The binder covers a patch of strands and loops on a (2Fe-2S)-binding protein from Terriglobia, where aromatic and small nonpolar residues lie among charged ones. The binder, a 79-residue minibinder, meets it with two helices and nearby loops.

Target sequence: MPLVKVGSRSELPPGAMAGVTAGGSTLVLCHANGEVHALEGVCPHREGPLAHGALHGNWIVCPWHAWEFDCVTGANDYNPEIRLKKYAVTIQDDDIFVDLS

Starting binder: PSPDEPVPLAEYLWTRKDELSKYVGEERYKDLKRAIAYELEEKYGIDSGNVTYGRVEAVVEEVVKNPEKYIEKYRPEFQ

Folding the sequences together gives this model.
């Protein structure tokens, strides 16, 4: 089943970020630019926990080495060939669902 | 915050972005912030998240005295 409930929109206000584990995957949820995005929650550099960092505008900042990723595209700020995987988000009422496929 | 309190490093560096950019220019701020983070890891092992305000402030003070030294030291790690 590809859609998994991962949280509620009311608990993820604009500018907020949250970590979630869904289907064995670590994800980060970001509320930026009026939209909720779901991305790979582990920094590809050394596996830093992205949800423990910061969200500035649409940029996720890793807490370990300050790598940044655009939550809209997944792209790294320094080398855009490095990308976080993105997951499709569906919001129904207050529920946030993520397509893990 | 007290020197022994944990610091959210990403937020701390962002809050000081304008100040830190004066040492290297806005285009190179991302190099400087990464160099600061790597120096913190070398001294204190920030992989575990044990970075505090006192340690961050000390490293920032040291790095900004000679930012090119630290940027070049850690440049192989940036990608």
């Amino acid at each position: 089943m590809p859609l998994v409930k991962v949280g509620s929109r009311s608990e993820l206000p604009p500018g907020a970020m949250a970590g979630v584990t869904a289907g064995g995957s670590t994800l980060v949820l970001c509320h930026a630019n009026g939209e909720v995005h779901a991305l790979e929650g582990v920094c590809p550099h050394r596996e830093g926990p992205l949800a423990h960092g910061a969200l500035h505008g649409n940029w996720i900042v890793c807490p370990w080495h300050a790598w940044e990723f655009d939550c809209v595209t997944g792209a790294n700020d320094y080398n855009p060939e490095i990308r976080l995987k993105k997951y499709a988000v569906t919001i129904q009422d207050d529920d946030i669902f993520v397509d893990l496929s | 915050p007290s020197p022994d309190e944990p610091v959210p490093l990403a937020e701390y560096l962002w809050t000081r972005k304008d100040e830190l950019s004066k040492y290297v220019g806005e285009e190179r701020y991302k190099d400087l912030k990464r160099a600061i983070a790597y120096e913190l890891e070398e001294k204190y092992g920030i992989d575990s998240g044990n970075v505090t305000y006192g340690r961050v402030e000390a490293v920032v003070e040291e790095v900004v005295k000679n930012p090119e030294k630290y940027i070049e030291k850690y440049r192989p790690e940036f990608q």

All structures and effects on binding here are computed predictions, not measurements. Every mutation is in the binder and is made on the best design so far, the current lead.

## Variant 1: K30Y/D47Q/E77D

Binder K30, in helix 2, touches target Y78 and hydrogen-bonds to the target D77 backbone. In the binder's loops, D47 has no steady partner and E77 pairs with target R46. K30Y/D47Q/E77D gives a looser predicted binder than the starting design. No reliable pose emerges, and the blame cannot be assigned to any one mutation.

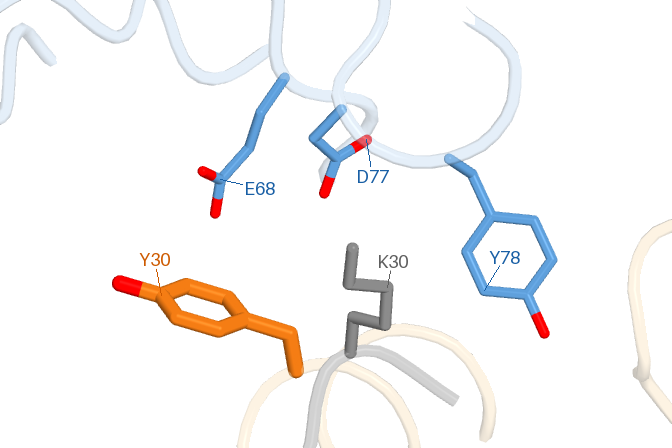
K30Y near target E68, D77 and Y78, with the old side chain gray, the new one orange and target residues blue. Only one of the repeated predictions is pictured each time, with dashes for its possible hydrogen bonds; the description keeps to bonds found in a majority of the models.

## Variant 2: D31L

Binder D31, in helix 2, only grazes target Y78. The D31L variant is predicted to bind more strongly and becomes the current lead. Leucine settles against that tyrosine, while binder R34 leaves it. An aromatic ring likely suits a nonpolar neighbor better than a carboxylate, which is costly to strip of water.

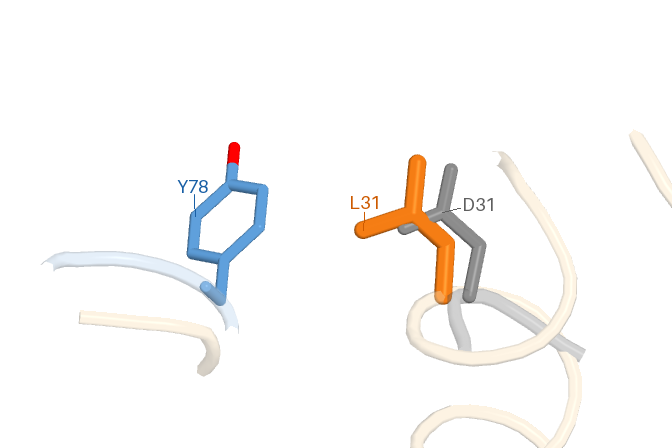
D31L beside target Y78.

## Variant 3: K33Y

Binder K33, in helix 2, lies against target A66 and E68, hydrogen-bonds to the A66 backbone and forms salt bridges with E68 and D77. With K33Y, predicted engagement falls below the current lead's. The complex cannot be placed confidently, perhaps because tyrosine offers this acidic spot no positive charge.

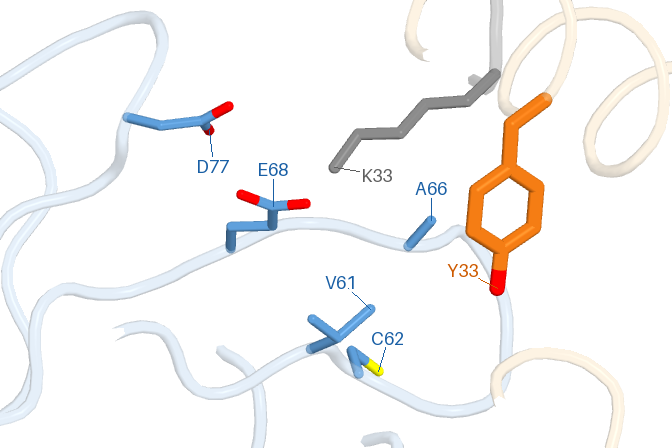
K33Y with target V61, C62, A66, E68 and D77.

## Variant 4: K33H/I46S/F78Y

The same lysine changes along with binder loop residues I46, which touches target W64, and F78, which touches target Y78. K33H/I46S/F78Y appears detrimental to modelled binding. Again there is no dependable pose. Losing the lysine's charge or the isoleucine's bulk could matter, but the effects are inseparable here.

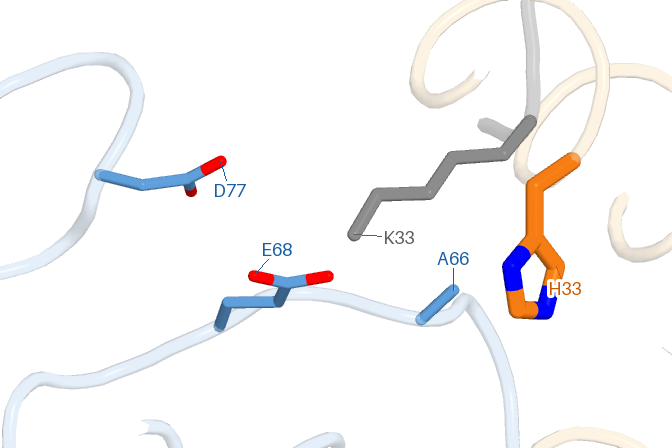
K33H near target A66, E68 and D77.

## Variant 5: A10I

Binder A10, in helix 1, touches target G53 and V61. A10I yields a far tighter predicted binder and is carried forward. Isoleucine reaches target V61, P63 and A66, probably filling nonpolar space that alanine leaves empty. Binder K30 also shifts toward target E68.

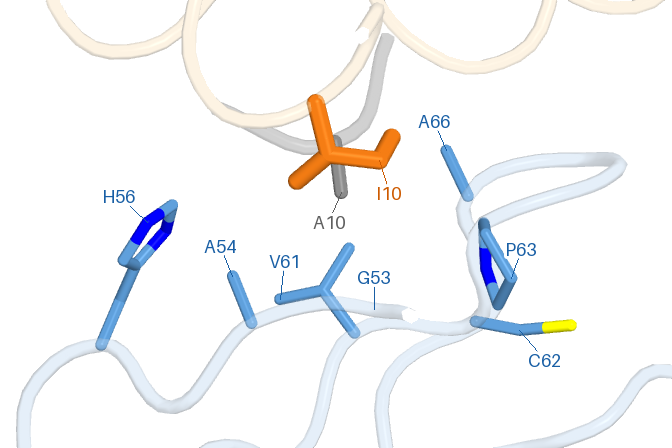
A10I among target G53, A54, H56, V61, C62, P63 and A66.

## Variant 6: R34Y

Binder R34, in helix 2, rests on target A66 and W67 and forms a salt bridge with D77. The R34Y variant is expected to bind much less strongly. Tyrosine keeps the packing but offers D77 only a hydrogen bond, and binder K30 loses target E68. The lost charge pairing may be costly in this setting.

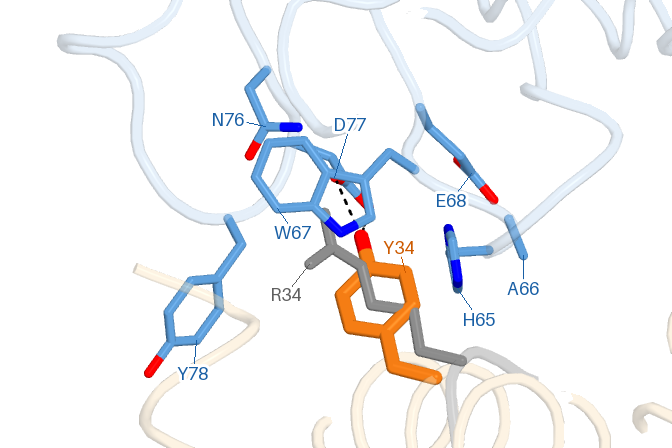
R34Y with target H65, A66, W67, E68, N76, D77 and Y78.

## Variant 7: Y38E

Binder Y38, in helix 2, hydrogen-bonds to target H45 and W67 and leans on H45 and H65. Predicted engagement with Y38E is comparable to that of the current lead, which stays. Glutamate keeps the H65 contact and pairs with target R46, perhaps offsetting what the ring provided.

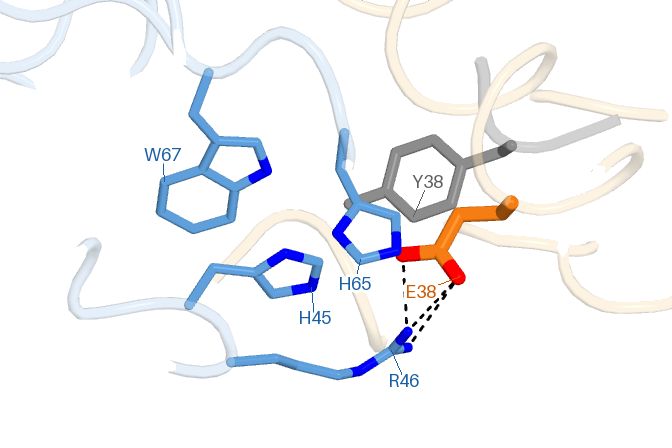
Y38E near target H45, R46, H65 and W67.

## Variant 8: F78H

Binder F78, near the chain's end, lies against target Y78. F78H appears harmful to modelled binding. Histidine finds no steady partner, and binder E77 loses its salt bridge to target R46. The smaller, more polar ring may anchor this tail less well.

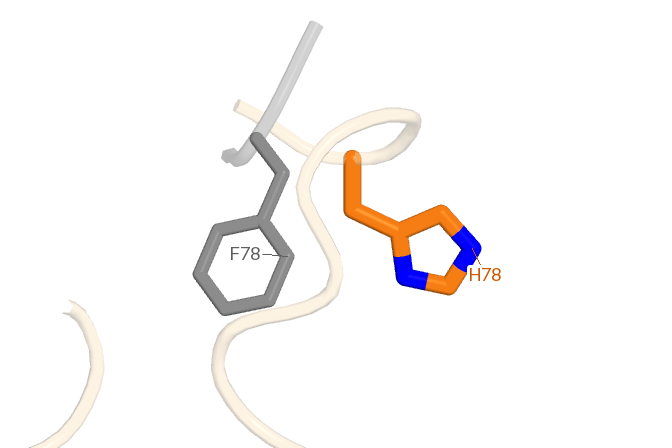
F78H, with the old binder laid onto the new pose and no target residue close enough to draw.

## Variant 9: I46L

Binder I46 reaches from its loop to target W64. I46L makes a tighter predicted binder and becomes the current lead. Leucine touches both W64 and H65 of the target. The two side chains are isomers, so the gain likely comes from shape: branching farther from the backbone seems to fit these rings better.

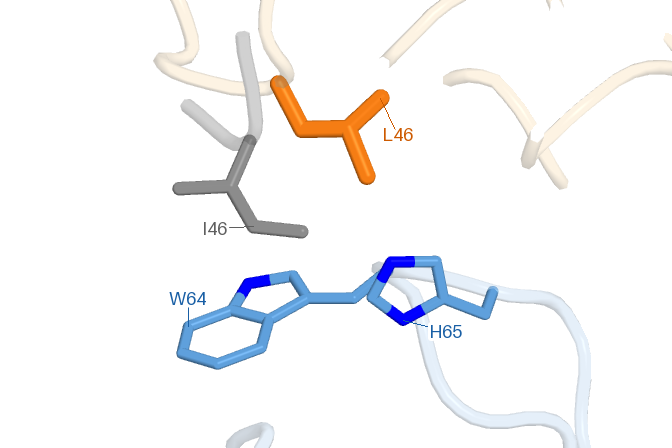
I46L beside target W64 and H65.

## Variant 10: S48D

Binder S48, in the same loop, has no lasting contact with the target. The S48D variant is predicted to bind about as strongly, and is not kept. Aspartate also finds no partner, so its charge presumably matters little here.

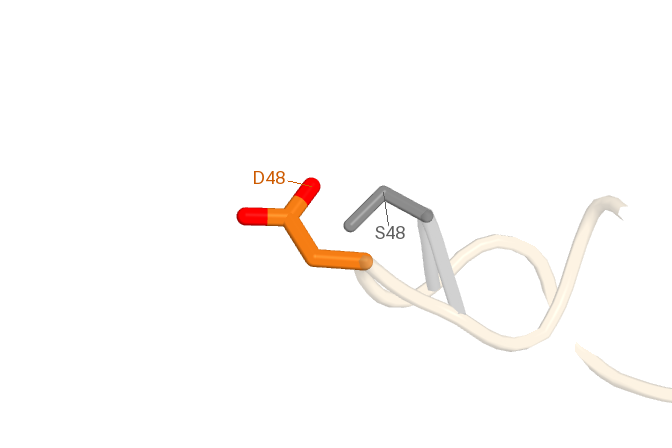
S48D, with no target residue close enough to draw.

## Variant 11: F78H

This mutation returns on a lead that now carries L46, with binder F78 still against target Y78. Predicted engagement is greatly reduced. Histidine again makes no steady contact, and binder L31 also loses target Y78, suggesting that phenylalanine supports neighboring contacts in this design.

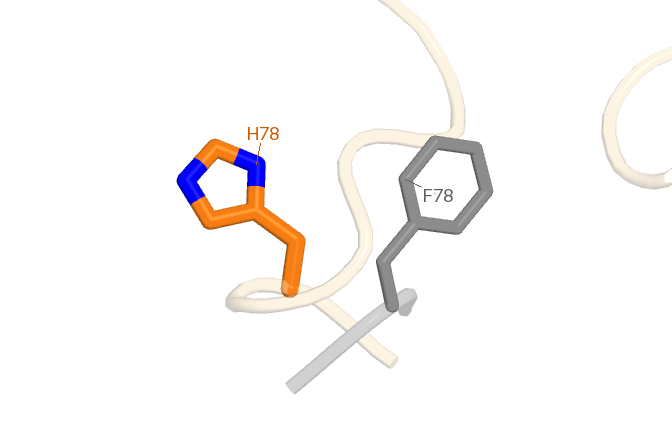
F78H, with the old binder overlaid on the new pose and no target residue near enough to show.

## Variant 12: R34Y

In the current lead, binder R34 hydrogen-bonds to target N76 besides contacting A66, W67 and D77. R34Y appears strongly detrimental to modelled binding. As before, a hydrogen bond replaces the D77 salt bridge and binder K30 loses target E68. The N76 bond goes too, so tyrosine alone seems a poor substitute.

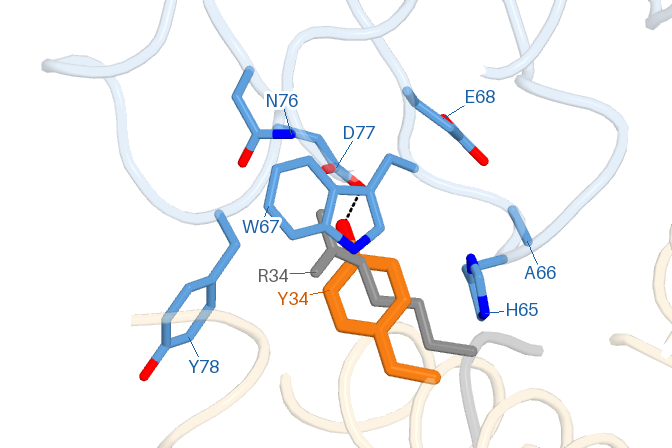
R34Y among target H65, A66, W67, E68, N76, D77 and Y78.

## Variant 13: I10K/K33L/Y38F

Binder I10 sits on target V61, P63 and A66; binder K33 touches target A66 and pairs with E68; binder Y38 contacts target H45, H65 and W67. I10K/K33L/Y38F produces a far looser predicted binder, with no trustworthy pose. Putting a charge on a nonpolar patch, removing one from an acidic spot and deleting a hydroxyl could each contribute.

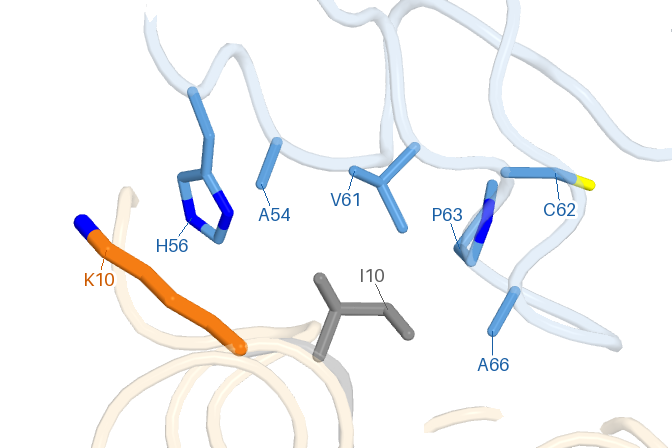
I10K near target A54, H56, V61, C62, P63 and A66.

## Variant 14: R34Y/Y38E/F78H

Binder R34 contacts target A66, W67, N76 and D77; binder Y38 contacts target H45, H65 and W67; binder F78 touches target Y78. The R34Y/Y38E/F78H variant is expected to bind more strongly, and all three mutations are carried forward.

Binder Y34 now lies against target A66, W67 and Y78 and hydrogen-bonds to N76 and D77. Binder E38 bonds to target H45, pairs with R46 and touches H65, while binder H78 has no steady partner. None of these mutations helped alone, so they seem to depend on one another. Perhaps Y34 takes over the support of target Y78 from phenylalanine, but the contacts do not settle this.

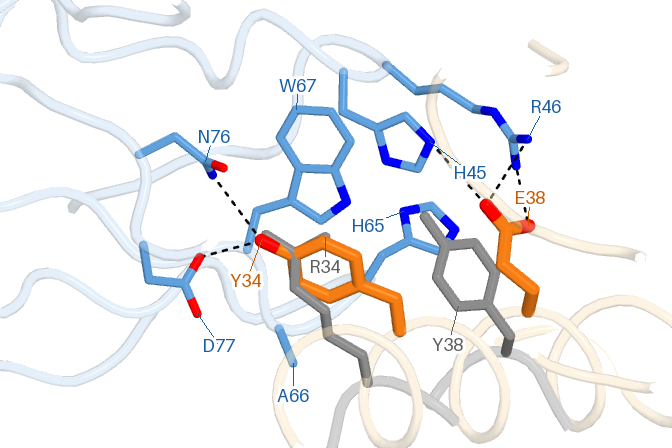
R34Y and Y38E with target H45, R46, H65, A66, W67, N76 and D77.

## Variant 15: Y34S

Binder Y34 spans target A66, W67, N76, D77 and Y78. With Y34S, predicted engagement drops below the current lead's. Serine manages only a hydrogen bond to target W67, and is probably too short to cover the surface that tyrosine or arginine reaches.

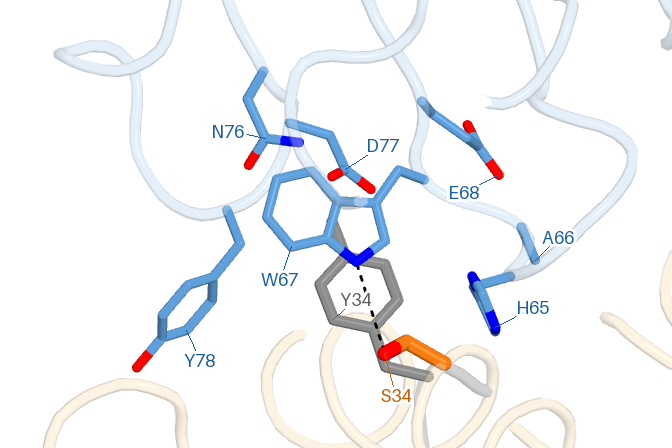
Y34S near target H65, A66, W67, E68, N76, D77 and Y78.

## Variant 16: L31N

Binder L31 rests against target Y78. L31N appears very damaging to modelled binding. Asparagine still touches that tyrosine and even hydrogen-bonds to it, but the bond probably does not repay the cost of drawing a polar group out of water.

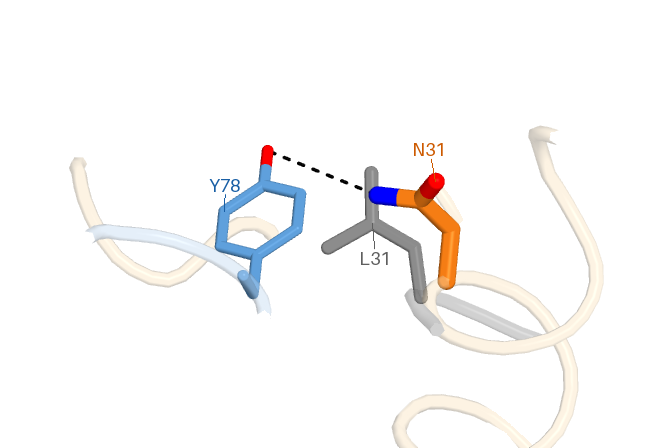
L31N beside target Y78.

## Variant 17: E41L

Binder E41, in helix 2, forms a salt bridge with target R46 and both touches and hydrogen-bonds to H65. E41L gives a much looser predicted binder. No convincing pose remains, plausibly because leucine can supply neither polar interaction.

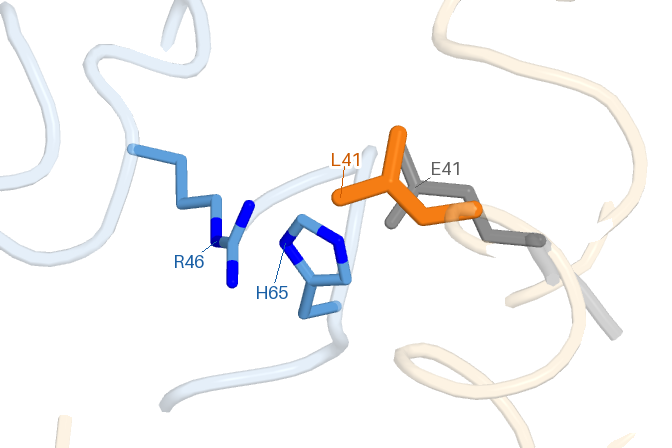
E41L near target R46 and H65.

## Variant 18: L31Q

Binder L31, still against target Y78, is replaced by glutamine, an amide one carbon longer than asparagine. The L31Q variant is predicted to bind far less strongly. Glutamine touches and hydrogen-bonds to the tyrosine, while binder R75 loses its own bond to it. With aspartate, asparagine and glutamine all trailing leucine, nonpolar character is the likely requirement.

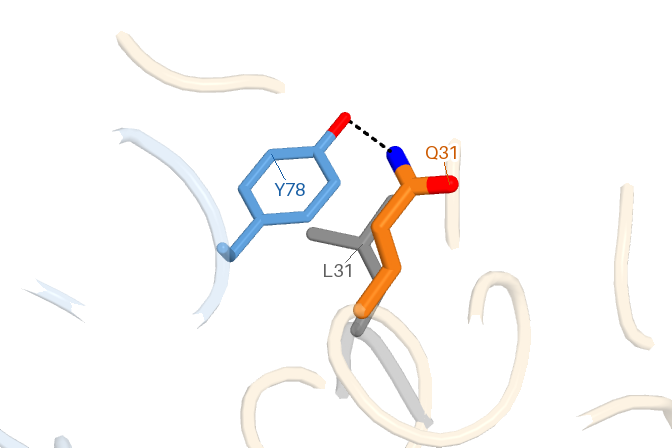
L31Q beside target Y78.

## What the target wants

The best design is variant 14, which carries A10I/D31L/R34Y/Y38E/I46L/F78H. It has a confidently modelled interface and is predicted to bind far better than the start.

Final binder: PSPDEPVPLIEYLWTRKDELSKYVGEERYKLLKYAIAEELEEKYGLDSGNVTYGRVEAVVEEVVKNPEKYIEKYRPEHQ

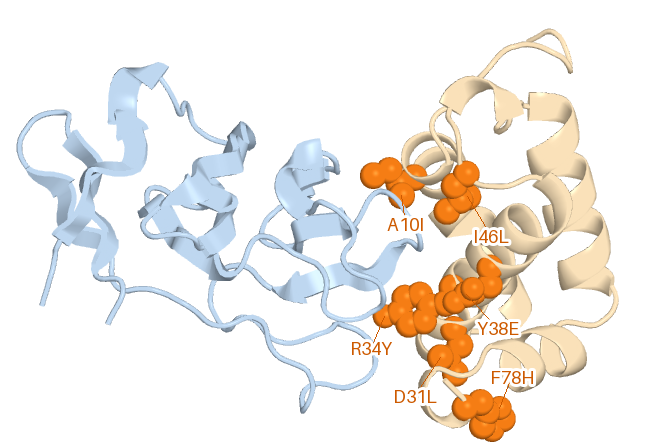
The final complex, with the target pale blue, the binder pale orange and side chains that differ from the start as orange spheres.

The predictions favor aliphatic side chains at three binder positions: isoleucine at 10 for the patch around target V61, P63 and A66, leucine at 31 for target Y78, and leucine at 46 for target W64 and H65. They also favor keeping complementary charges, with binder K33 near target E68 and D77, and binder E41 facing target R46 and H65.

Binder position 34 appears to need a large side chain that both packs and makes polar contacts. Arginine serves alongside binder Y38 and F78, whereas tyrosine is favored only in the company of binder E38 and H78.

The predictions argue against polar residues at binder position 31, even ones that add a hydrogen bond, against serine at 34, against removing the charge at 33 or 41, and against introducing R34Y or F78H alone.